# Reading a nanobody interface, mutation by mutation

The target is an ABM domain-containing protein from Mycoplasmatota, possibly a single domain of it: MIFVKATTYVINPEKMKPFLDYLYVLTKKTRMLEMNLSFEYGIQEDDKVVLVERWSTEKDCQDYLRNPEFKEEIETLEKMSKKVINLYQFTTIK

The starting binder is a 117-residue nanobody (VHH): QVQLQESGGGLVQAGGSLRLSCAASGSISSDYIMGWYRQAPGKQRELVAVILESVITYADSVKGRFTISRDNAKNTVYLQMDSLRPEDTAVYYCNAGYRDDEYYDYWGQGTQVTVSS

Folding the sequences together gives this model.
């Protein structure tokens, strides 16, 4: 069983490149965590980035979000965005 | 409220240098994504350089020639422009953006940069 989380970041298209550069740095750091199973993103339309994360447990994801190093970077990513939408999250049964 | 004041534009010969400054006043923090955009006549506004914390983004056309930096103590962002080319001629706009309860996106009035051949 693993925890899955998907987030949409709505952004100004003119700021897509710096958003993606920042997210790339966060991605490399996040993927180094043993409990992170995947951390992948793509562009949807010209104004959205969808991030899909897989974690060993929901608690591992919550601990990541509360970790001072990552918390500040995640907050910065959100502040770059016009809107942040939680698309879905769930724990798999298979 | 945030107000942005650009300075440092002007006329320069090709191969020359200019340094643009953008001073932000009001309630601004280091969390703002700050940077420079430019718009040439008849073209869409385009990214030049953006700095956010330690992450810096440049447009491909200016990499290696332009350098963005920030002085957090002065709430000022700088754009050092070297090896200027006529195609760099544009109005350069400072931008600062962030979200709290609402999305805020502040633009300066722009400063003209003209590069003669």
């Amino acid at each position: 069983m693993i925890f899955v989380k998907a987030t949409t970041y709505v952004i100004n298209p003119e700021k897509m490149k710096p958003f993606l550069d920042y997210l790339y740095v966060l991605t490399k750091k996040t993927r180094m965590l043993e409990m992170n199973l995947s951390f992948e993103y793509g562009i949807q339309e010209d104004d959205k980035v969808v991030l899909v994360e897989r974690w060993s447990t929901e608690k591992d994801c919550q601990d990541y979000l509360r970790n001072p190093e990552f918390k500040e970077e995640i907050e910065t990513l959100e502040k770059m965005s016009k809107k942040v939408i939680n698309l879905y999250q769930f724990t798999t049964i298979k | 409220q945030v107000q942005l004041q650009e300075s440092g534009g002007g006329l320069v010969q090709a191969g020359g240098s200019l340094r643009l400054s953008c001073a932000a006043s009001g309630s601004i923090s280091s969390d703002y994504i700050m940077g420079w955009y430019r718009q040439a006549p008849g073209k869409q506004r385009e990214l030049v350089a953006v700095i956010l914390e330690s992450v810096i983004t440049y447009a491909d056309s200016v990499k290696g020639r332009f350098t963005i930096s920030r002085d957090n103590a002065k709430n000022t962002v700088y754009l050092q422009m070297d090896s200027l080319r006529p195609e760099d001629t544009a109005v350069y706009y400072c931008n600062a953006g962030y979200r709290d309860d609402e999305y805020y996106d502040y633009w300066g009035q722009g400063t003209q940069v003209t590069v003669s051949s």

The site includes the target's helical residues Lys17, Pro18, Asp21, Tyr22, Val25, Thr76, Glu78, Lys79 and Met80, loop residues Asn12, Glu14, Lys15 and Ser81, and Lys82 on a strand. The nanobody meets it with all three CDR loops and part of its framework. Numbering runs sequentially along each chain and follows no antibody scheme.

All structures and outcomes here are computed, and none has been measured. Each round mutates the baseline, meaning the best binder so far, and is compared with it.

## Round 1

Q: What happens when Thr57 in CDR2 changes to Asp?

A: The calculation strongly disfavors it. Thr57 lies against the target's Lys17, Pro18 and Asp21 and hydrogen-bonds to Asp21. The variant has no reliable docked position, plausibly because it sets one negative charge beside another.

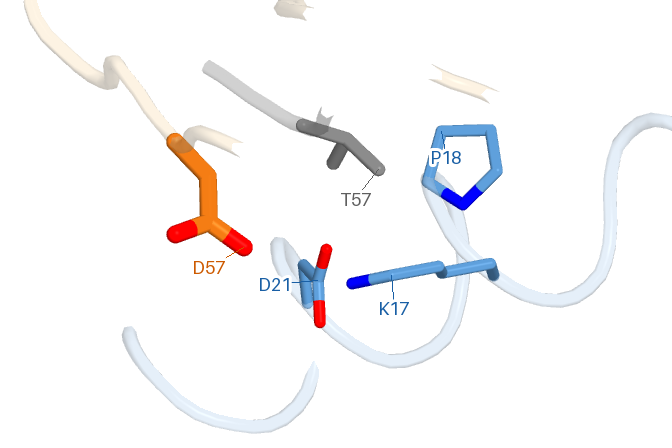
Thr57 to Asp near target Lys17, Pro18 and Asp21, with the old side chain gray, the new one orange and target residues blue. Throughout, dashed lines are the polar contacts of just the one model drawn; a bond that most other predictions lack is treated as absent in the text.

## Round 2

Q: How does Val50 to Tyr, also in CDR2, fare?

A: It is a predicted gain and joins the baseline. Val50 touches only the target's Pro18, while Tyr50 reaches Lys15 as well. The larger ring probably helps by covering both the proline and the lysine's hydrocarbon stem.

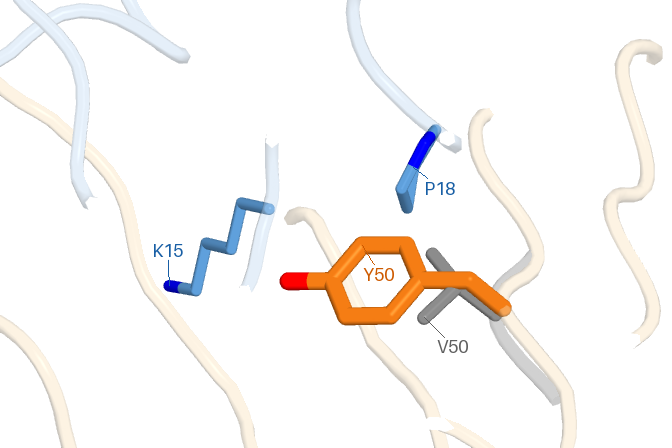
Val50 to Tyr beside target Lys15 and Pro18.

## Round 3

Q: What follows from Arg99 to Gln in CDR3?

A: A large predicted loss follows. Both residues make a backbone-to-backbone hydrogen bond with the target's Lys79, but only arginine also packs against it. The long side chain seems to supply something the backbone bond cannot.

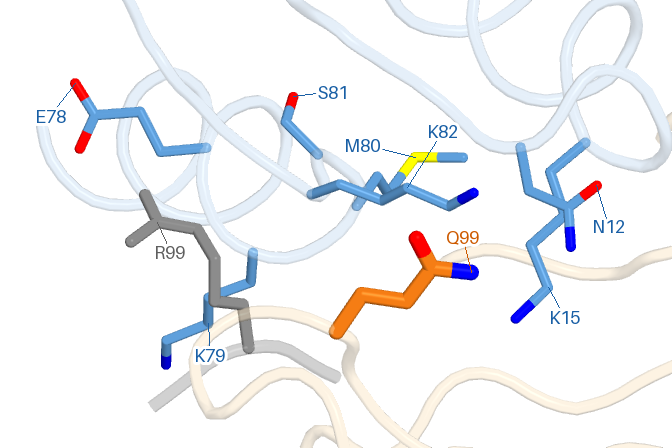
Arg99 to Gln with target Asn12, Lys15 and Glu78 through Lys82.

## Round 4

Q: What is the effect of Thr57 to Ile?

A: It is heavily disfavored, and the model cannot place the binder with confidence. Isoleucine is branched like threonine, but is bulkier and has no hydroxyl for the target's Asp21. As it is uncharged, repulsion cannot be the only hazard here.

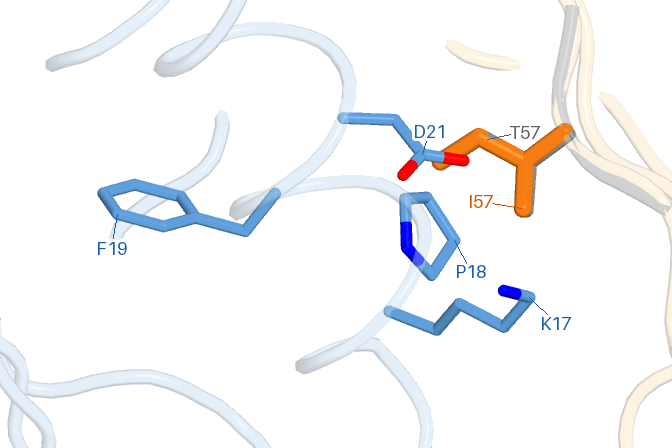
Thr57 to Ile, laid onto the earlier pose, near target Lys17, Pro18, Phe19 and Asp21.

## Round 5

Q: How do Leu52 to Val in CDR2 and Asn95 to Ser in CDR3 fare together?

A: The calculation favors the pair, and both are carried forward. Val52 keeps leucine's contacts with the target's Tyr22 and Met80 but gives up Thr76. Ser95 hydrogen-bonds to target Lys15 as asparagine does, and the binder's Tyr37 now rests on that lysine. Smaller side chains may let the surfaces settle together, though neither mutation can be credited alone.

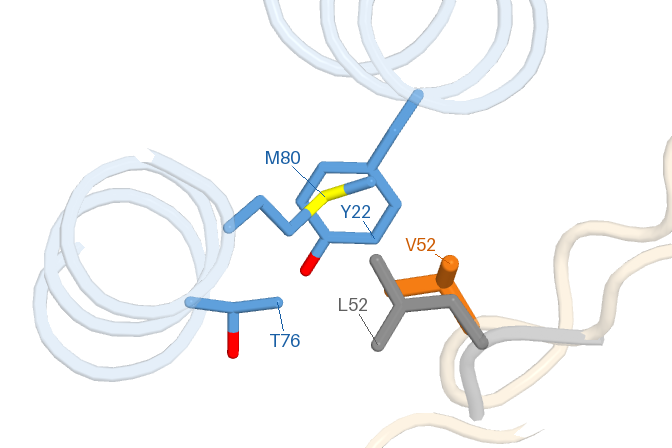
Leu52 to Val beside target Tyr22, Thr76 and Met80.

## Round 6

Q: What does Arg99 to Gly do?

A: It brings a large predicted loss. Arg99 packs against the target's Lys79 and hydrogen-bonds to the backbone of Lys79 and Lys82, whereas glycine only grazes the surface. The binder's Tyr37 also loses its contact with target Lys15, and its Ser95 and Asp105 lose hydrogen bonds to Lys15 and Asn12, respectively. Arginine may therefore steady the whole loop.

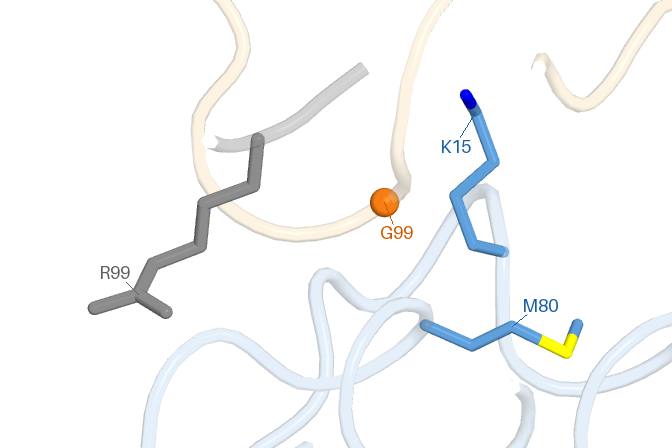
Arg99 to Gly near target Lys15 and Met80, with the old binder laid onto the new pose.

## Round 7

Q: What comes of Tyr103 to Leu in CDR3?

A: The calculation weighs heavily against it. Tyr103 lies on the target's Ser81 and Lys82, and with leucine no dependable complex emerges. A branched, nonpolar side chain is probably a poor substitute for a flat ring with a polar tip.

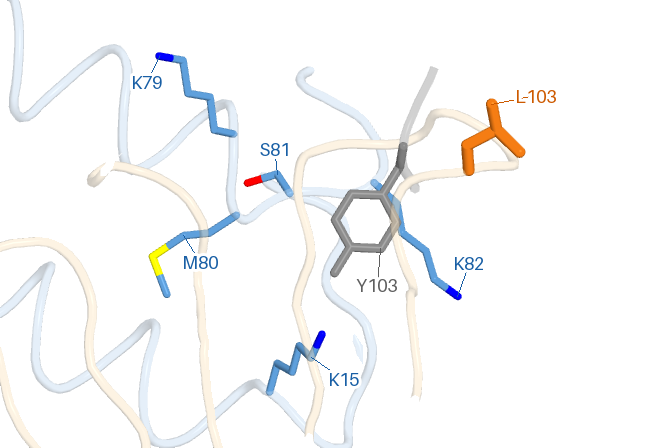
Tyr103 to Leu, laid onto the earlier pose, near target Lys15 and Lys79 through Lys82.

## Round 8

Q: What happens with Tyr50 to His plus Tyr103 to Asn?

A: The result is a large predicted loss. His50 keeps the target's Pro18 but loses Lys15, and Asn103 makes no lasting contact where tyrosine covers Ser81 and Lys82. The binder's Tyr104 picks up target Asn12 and Lys82, apparently without compensating. Either mutation, or both, could be responsible.

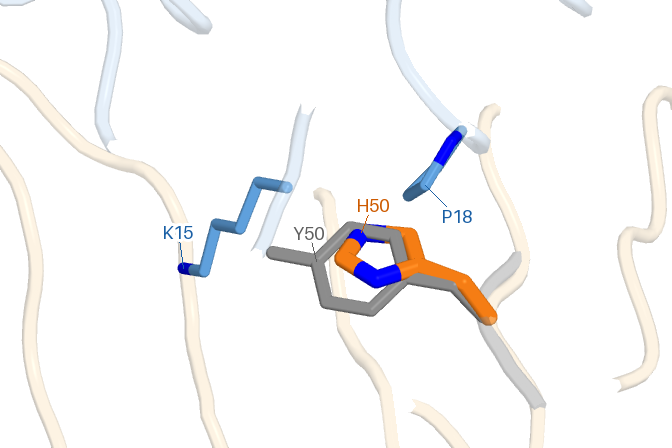
Tyr50 to His beside target Lys15 and Pro18.

## Round 9

Q: How does the calculation treat Gly97 to Asp in CDR3?

A: It is strongly disfavored. Gly97 just brushes the target's Lys15, and although aspartate could in principle pair with lysine, the variant has no trustworthy pose. There may be no room for this side chain, or the loop may need glycine's flexibility.

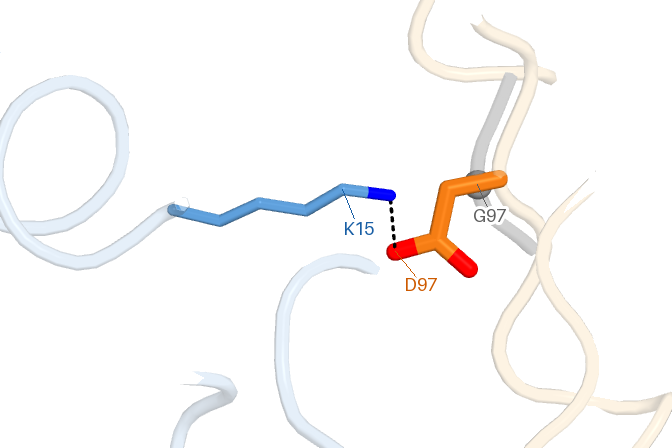
Gly97 to Asp near target Lys15.

## Round 10

Q: What is the outcome of Ile33 to Leu in CDR1?

A: This is a predicted gain, and Leu33 enters the baseline. Both isomers pack against the target's Met80. Elsewhere, the binder's Tyr103 gains contact with target Asn12, while its Asp105 comes close to the like-charged target Glu14. Leucine's shape may fit better, but the contacts do not clearly explain the gain.

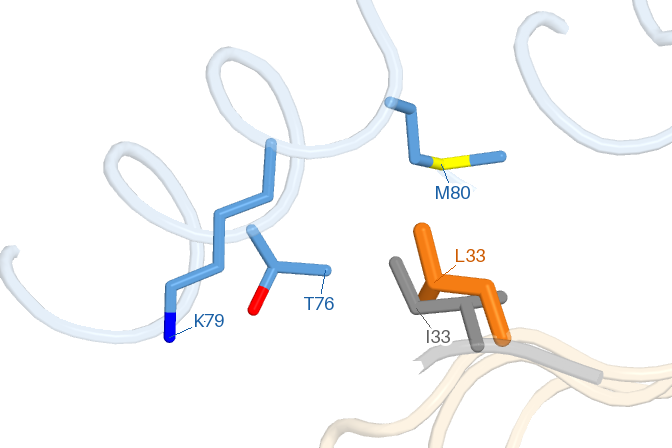
Ile33 to Leu near target Thr76, Lys79 and Met80.

## Round 11

Q: How does Arg99 to Lys compare?

A: It is disfavored, though less severely than glutamine or glycine. Lys99 loses both the packing and the backbone bond to the target's Lys79. The binder's Tyr50 gains a hydrogen bond to target Lys15, but its Tyr103 and Trp107 let go of Asn12 and Glu14. Across the three substitutions, a long, positive side chain seems to help, with arginine's flat guanidinium group fitting best.

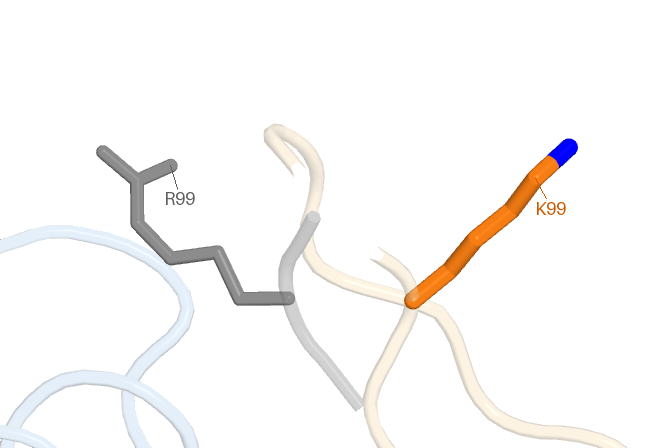
Arg99 to Lys, with the old binder laid onto the new pose and no target residue near enough to draw.

## Round 12

Q: What do Glu53 to His and Tyr58 to Lys, both in CDR2, do together?

A: The prediction is essentially unchanged, and the baseline stays. Like glutamate, His53 packs against and hydrogen-bonds to the target's Tyr22 and Thr76. Residue 58 only skims target Lys17 in either form. Hydrogen bonding may matter more than charge at 53, though the two mutations could offset each other.

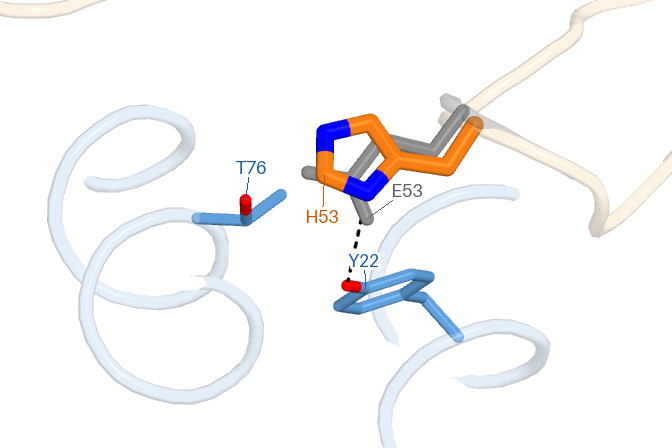
Glu53 to His beside target Tyr22 and Thr76.

## Round 13

Q: What results from Val55 to Lys in CDR2?

A: A large loss is predicted. Val55 nestles against the target's Asp21, Tyr22 and Val25, while lysine keeps only Tyr22 and forms a salt bridge with Glu73. The binder's Tyr50, Glu53 and Thr57 also lose packing on target Lys15, Tyr22 and Lys17, respectively. An exposed ion pair seems poor payment for a snug nonpolar fit.

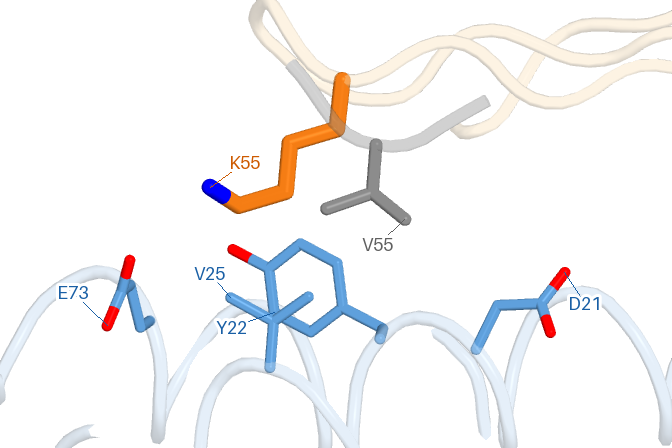
Val55 to Lys with target Asp21, Tyr22, Val25 and Glu73.

## Round 14

Q: How does Asp105 to Gln in CDR3 turn out?

A: It is sharply disfavored by the calculation, which finds no convincing pose. Asp105 forms a salt bridge with the target's Lys15 and a hydrogen bond with Asn12, but sits near Glu14. Neutral glutamine would relieve that repulsion, so the result suggests that the attractions matter more.

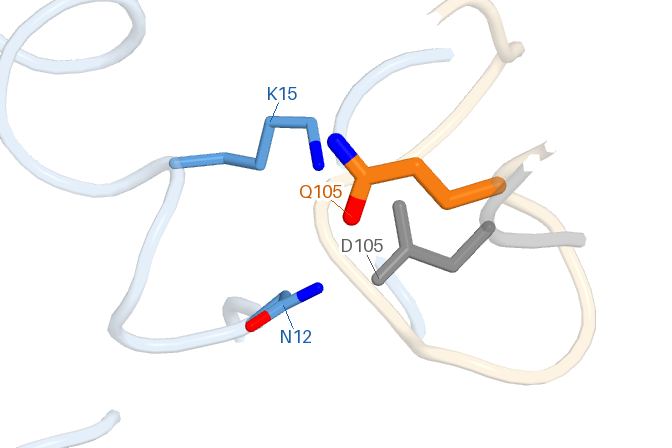
Asp105 to Gln, laid onto the earlier pose, near target Asn12 and Lys15.

## Round 15

Q: What changes with Tyr98 to Thr in CDR3?

A: The mutation gives a predicted loss. Tyr98 rests on the target's Lys79, whereas the shorter threonine has no stable contact. The binder's Arg99 also loses its backbone bond to Lys79, and its Tyr103 leaves target Asn12. The ring probably helps position its neighbors.

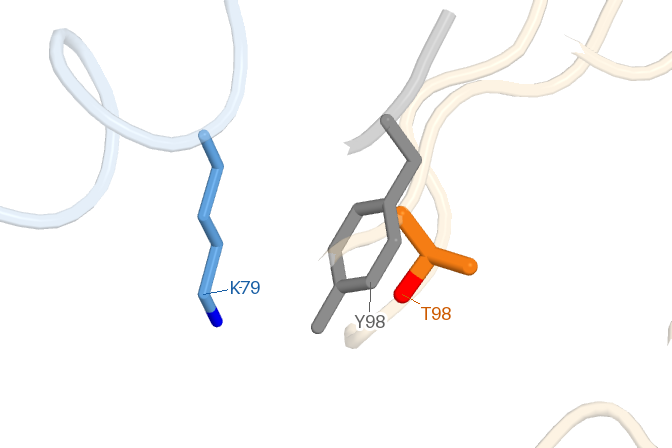
Tyr98 to Thr near target Lys79.

## Round 16

Q: How do Ile56 to Ala in CDR2 and Tyr103 to Phe fare as a pair?

A: They are strongly disfavored. Ile56 has no persistent target contact, and Ala56 scarcely reaches the target's Asp21. Phe103 keeps target Ser81 and Lys82 but loses Asn12, and the binder's Trp107 comes off target Glu14. The missing hydroxyl may matter, but Ile56 could also support CDR2's shape, so the cause remains open.

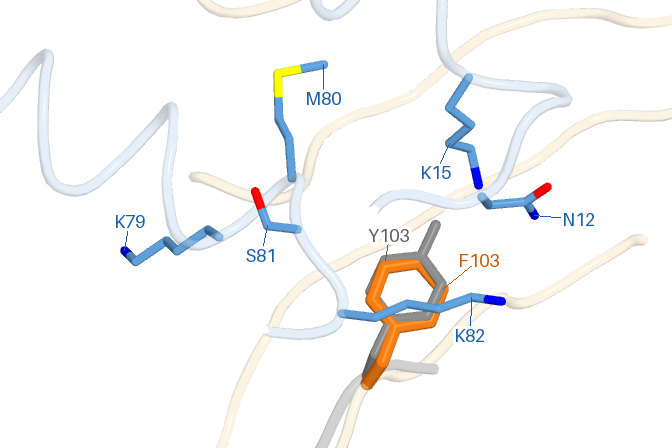
Tyr103 to Phe with target Asn12, Lys15 and Lys79 through Lys82.

## Round 17

Q: What does the calculation make of Thr57 to Ala?

A: It predicts a large loss. Alanine gives up threonine's hydrogen bond and packing, leaving only a faint touch on the target's Asp21. The binder's Val55 also slips off target Asp21 and Val25, and its Tyr50 off Lys15. Thr57 appears to anchor the surrounding loop.

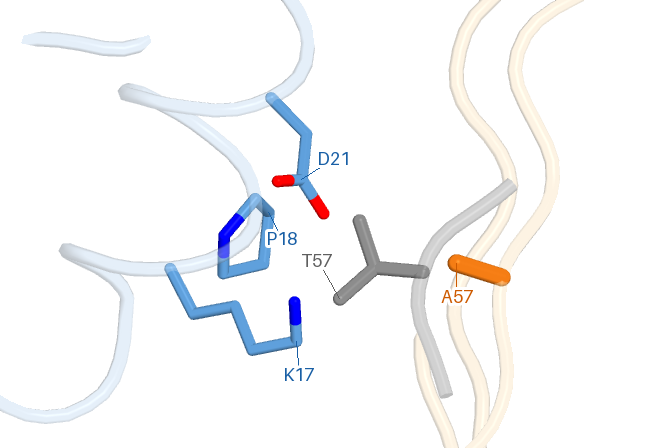
Thr57 to Ala near target Lys17, Pro18 and Asp21.

## Round 18

Q: What happens when Thr57 changes to Trp?

A: This is strongly disfavored, with no credible docking in the model. The bulky ring probably cannot fit where threonine meets the target's Lys17, Pro18 and Asp21. Together with aspartate, isoleucine and alanine, it suggests that the position needs both compact size and a hydrogen-bond donor.

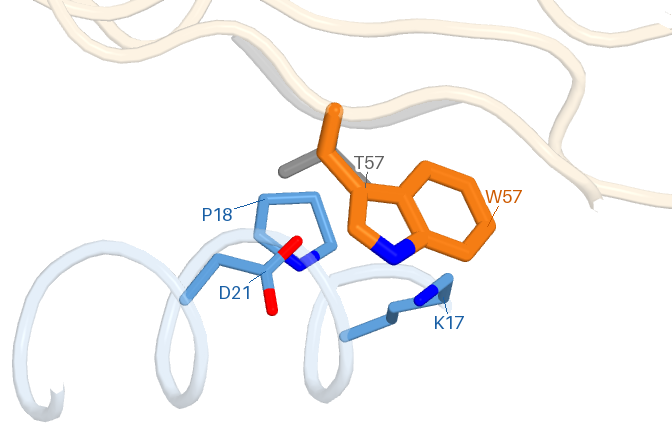
Thr57 to Trp, laid onto the earlier pose, near target Lys17, Pro18 and Asp21.

## The best design

The best design is the baseline set in round 10: QVQLQESGGGLVQAGGSLRLSCAASGSISSDYLMGWYRQAPGKQRELVAYIVESVITYADSVKGRFTISRDNAKNTVYLQMDSLRPEDTAVYYCSAGYRDDEYYDYWGQGTQVTVSS

It carries Ile33 to Leu, Val50 to Tyr, Leu52 to Val and Asn95 to Ser. The calculation favors it by a wide margin over the start and models its interface with confidence.

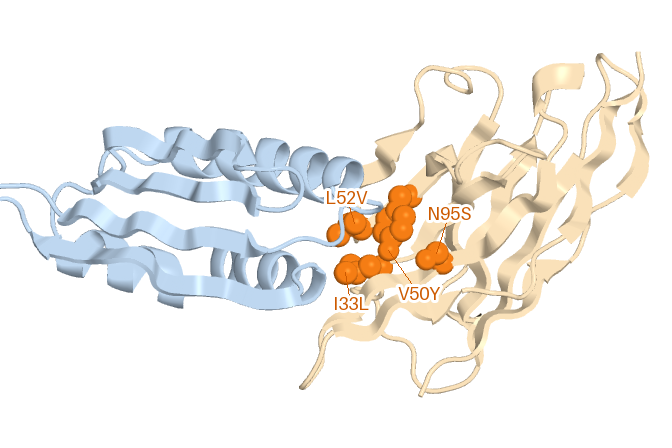
The final complex, with the target pale blue, the binder pale orange and side chains that differ from the start as orange spheres.

## What this target wants

Along the target's Lys15 to Val25, the predictions favor a close fit from CDR2: tyrosine at 50 over Lys15 and Pro18, compact nonpolar valine at 55, and threonine at 57 bonding to Asp21. Against target Met80, they favor leucine at 33 and, when paired with Ser95, valine at 52. Binder position 53 appears to accept either glutamate or histidine as a partner for target Tyr22 and Thr76.

In CDR3, they favor Tyr98 and Arg99 against the target's Lys79, and Tyr103 across Asn12, Ser81 and Lys82. Target Lys15 is a hub, met by the binder's Tyr37, Tyr50, Ser95 and negatively charged Asp105. The binder's Asp31 and Arg45 form modelled salt bridges with target Lys79 and Glu14, but neither is tested by mutation.

The predictions argue against replacing the binder's Thr57, Arg99 or Tyr103, neutralizing Asp105, or shrinking Tyr98. They also discourage aspartate at 97 and lysine at 55, where a possible ion pair does not appear to make up for a poorer fit.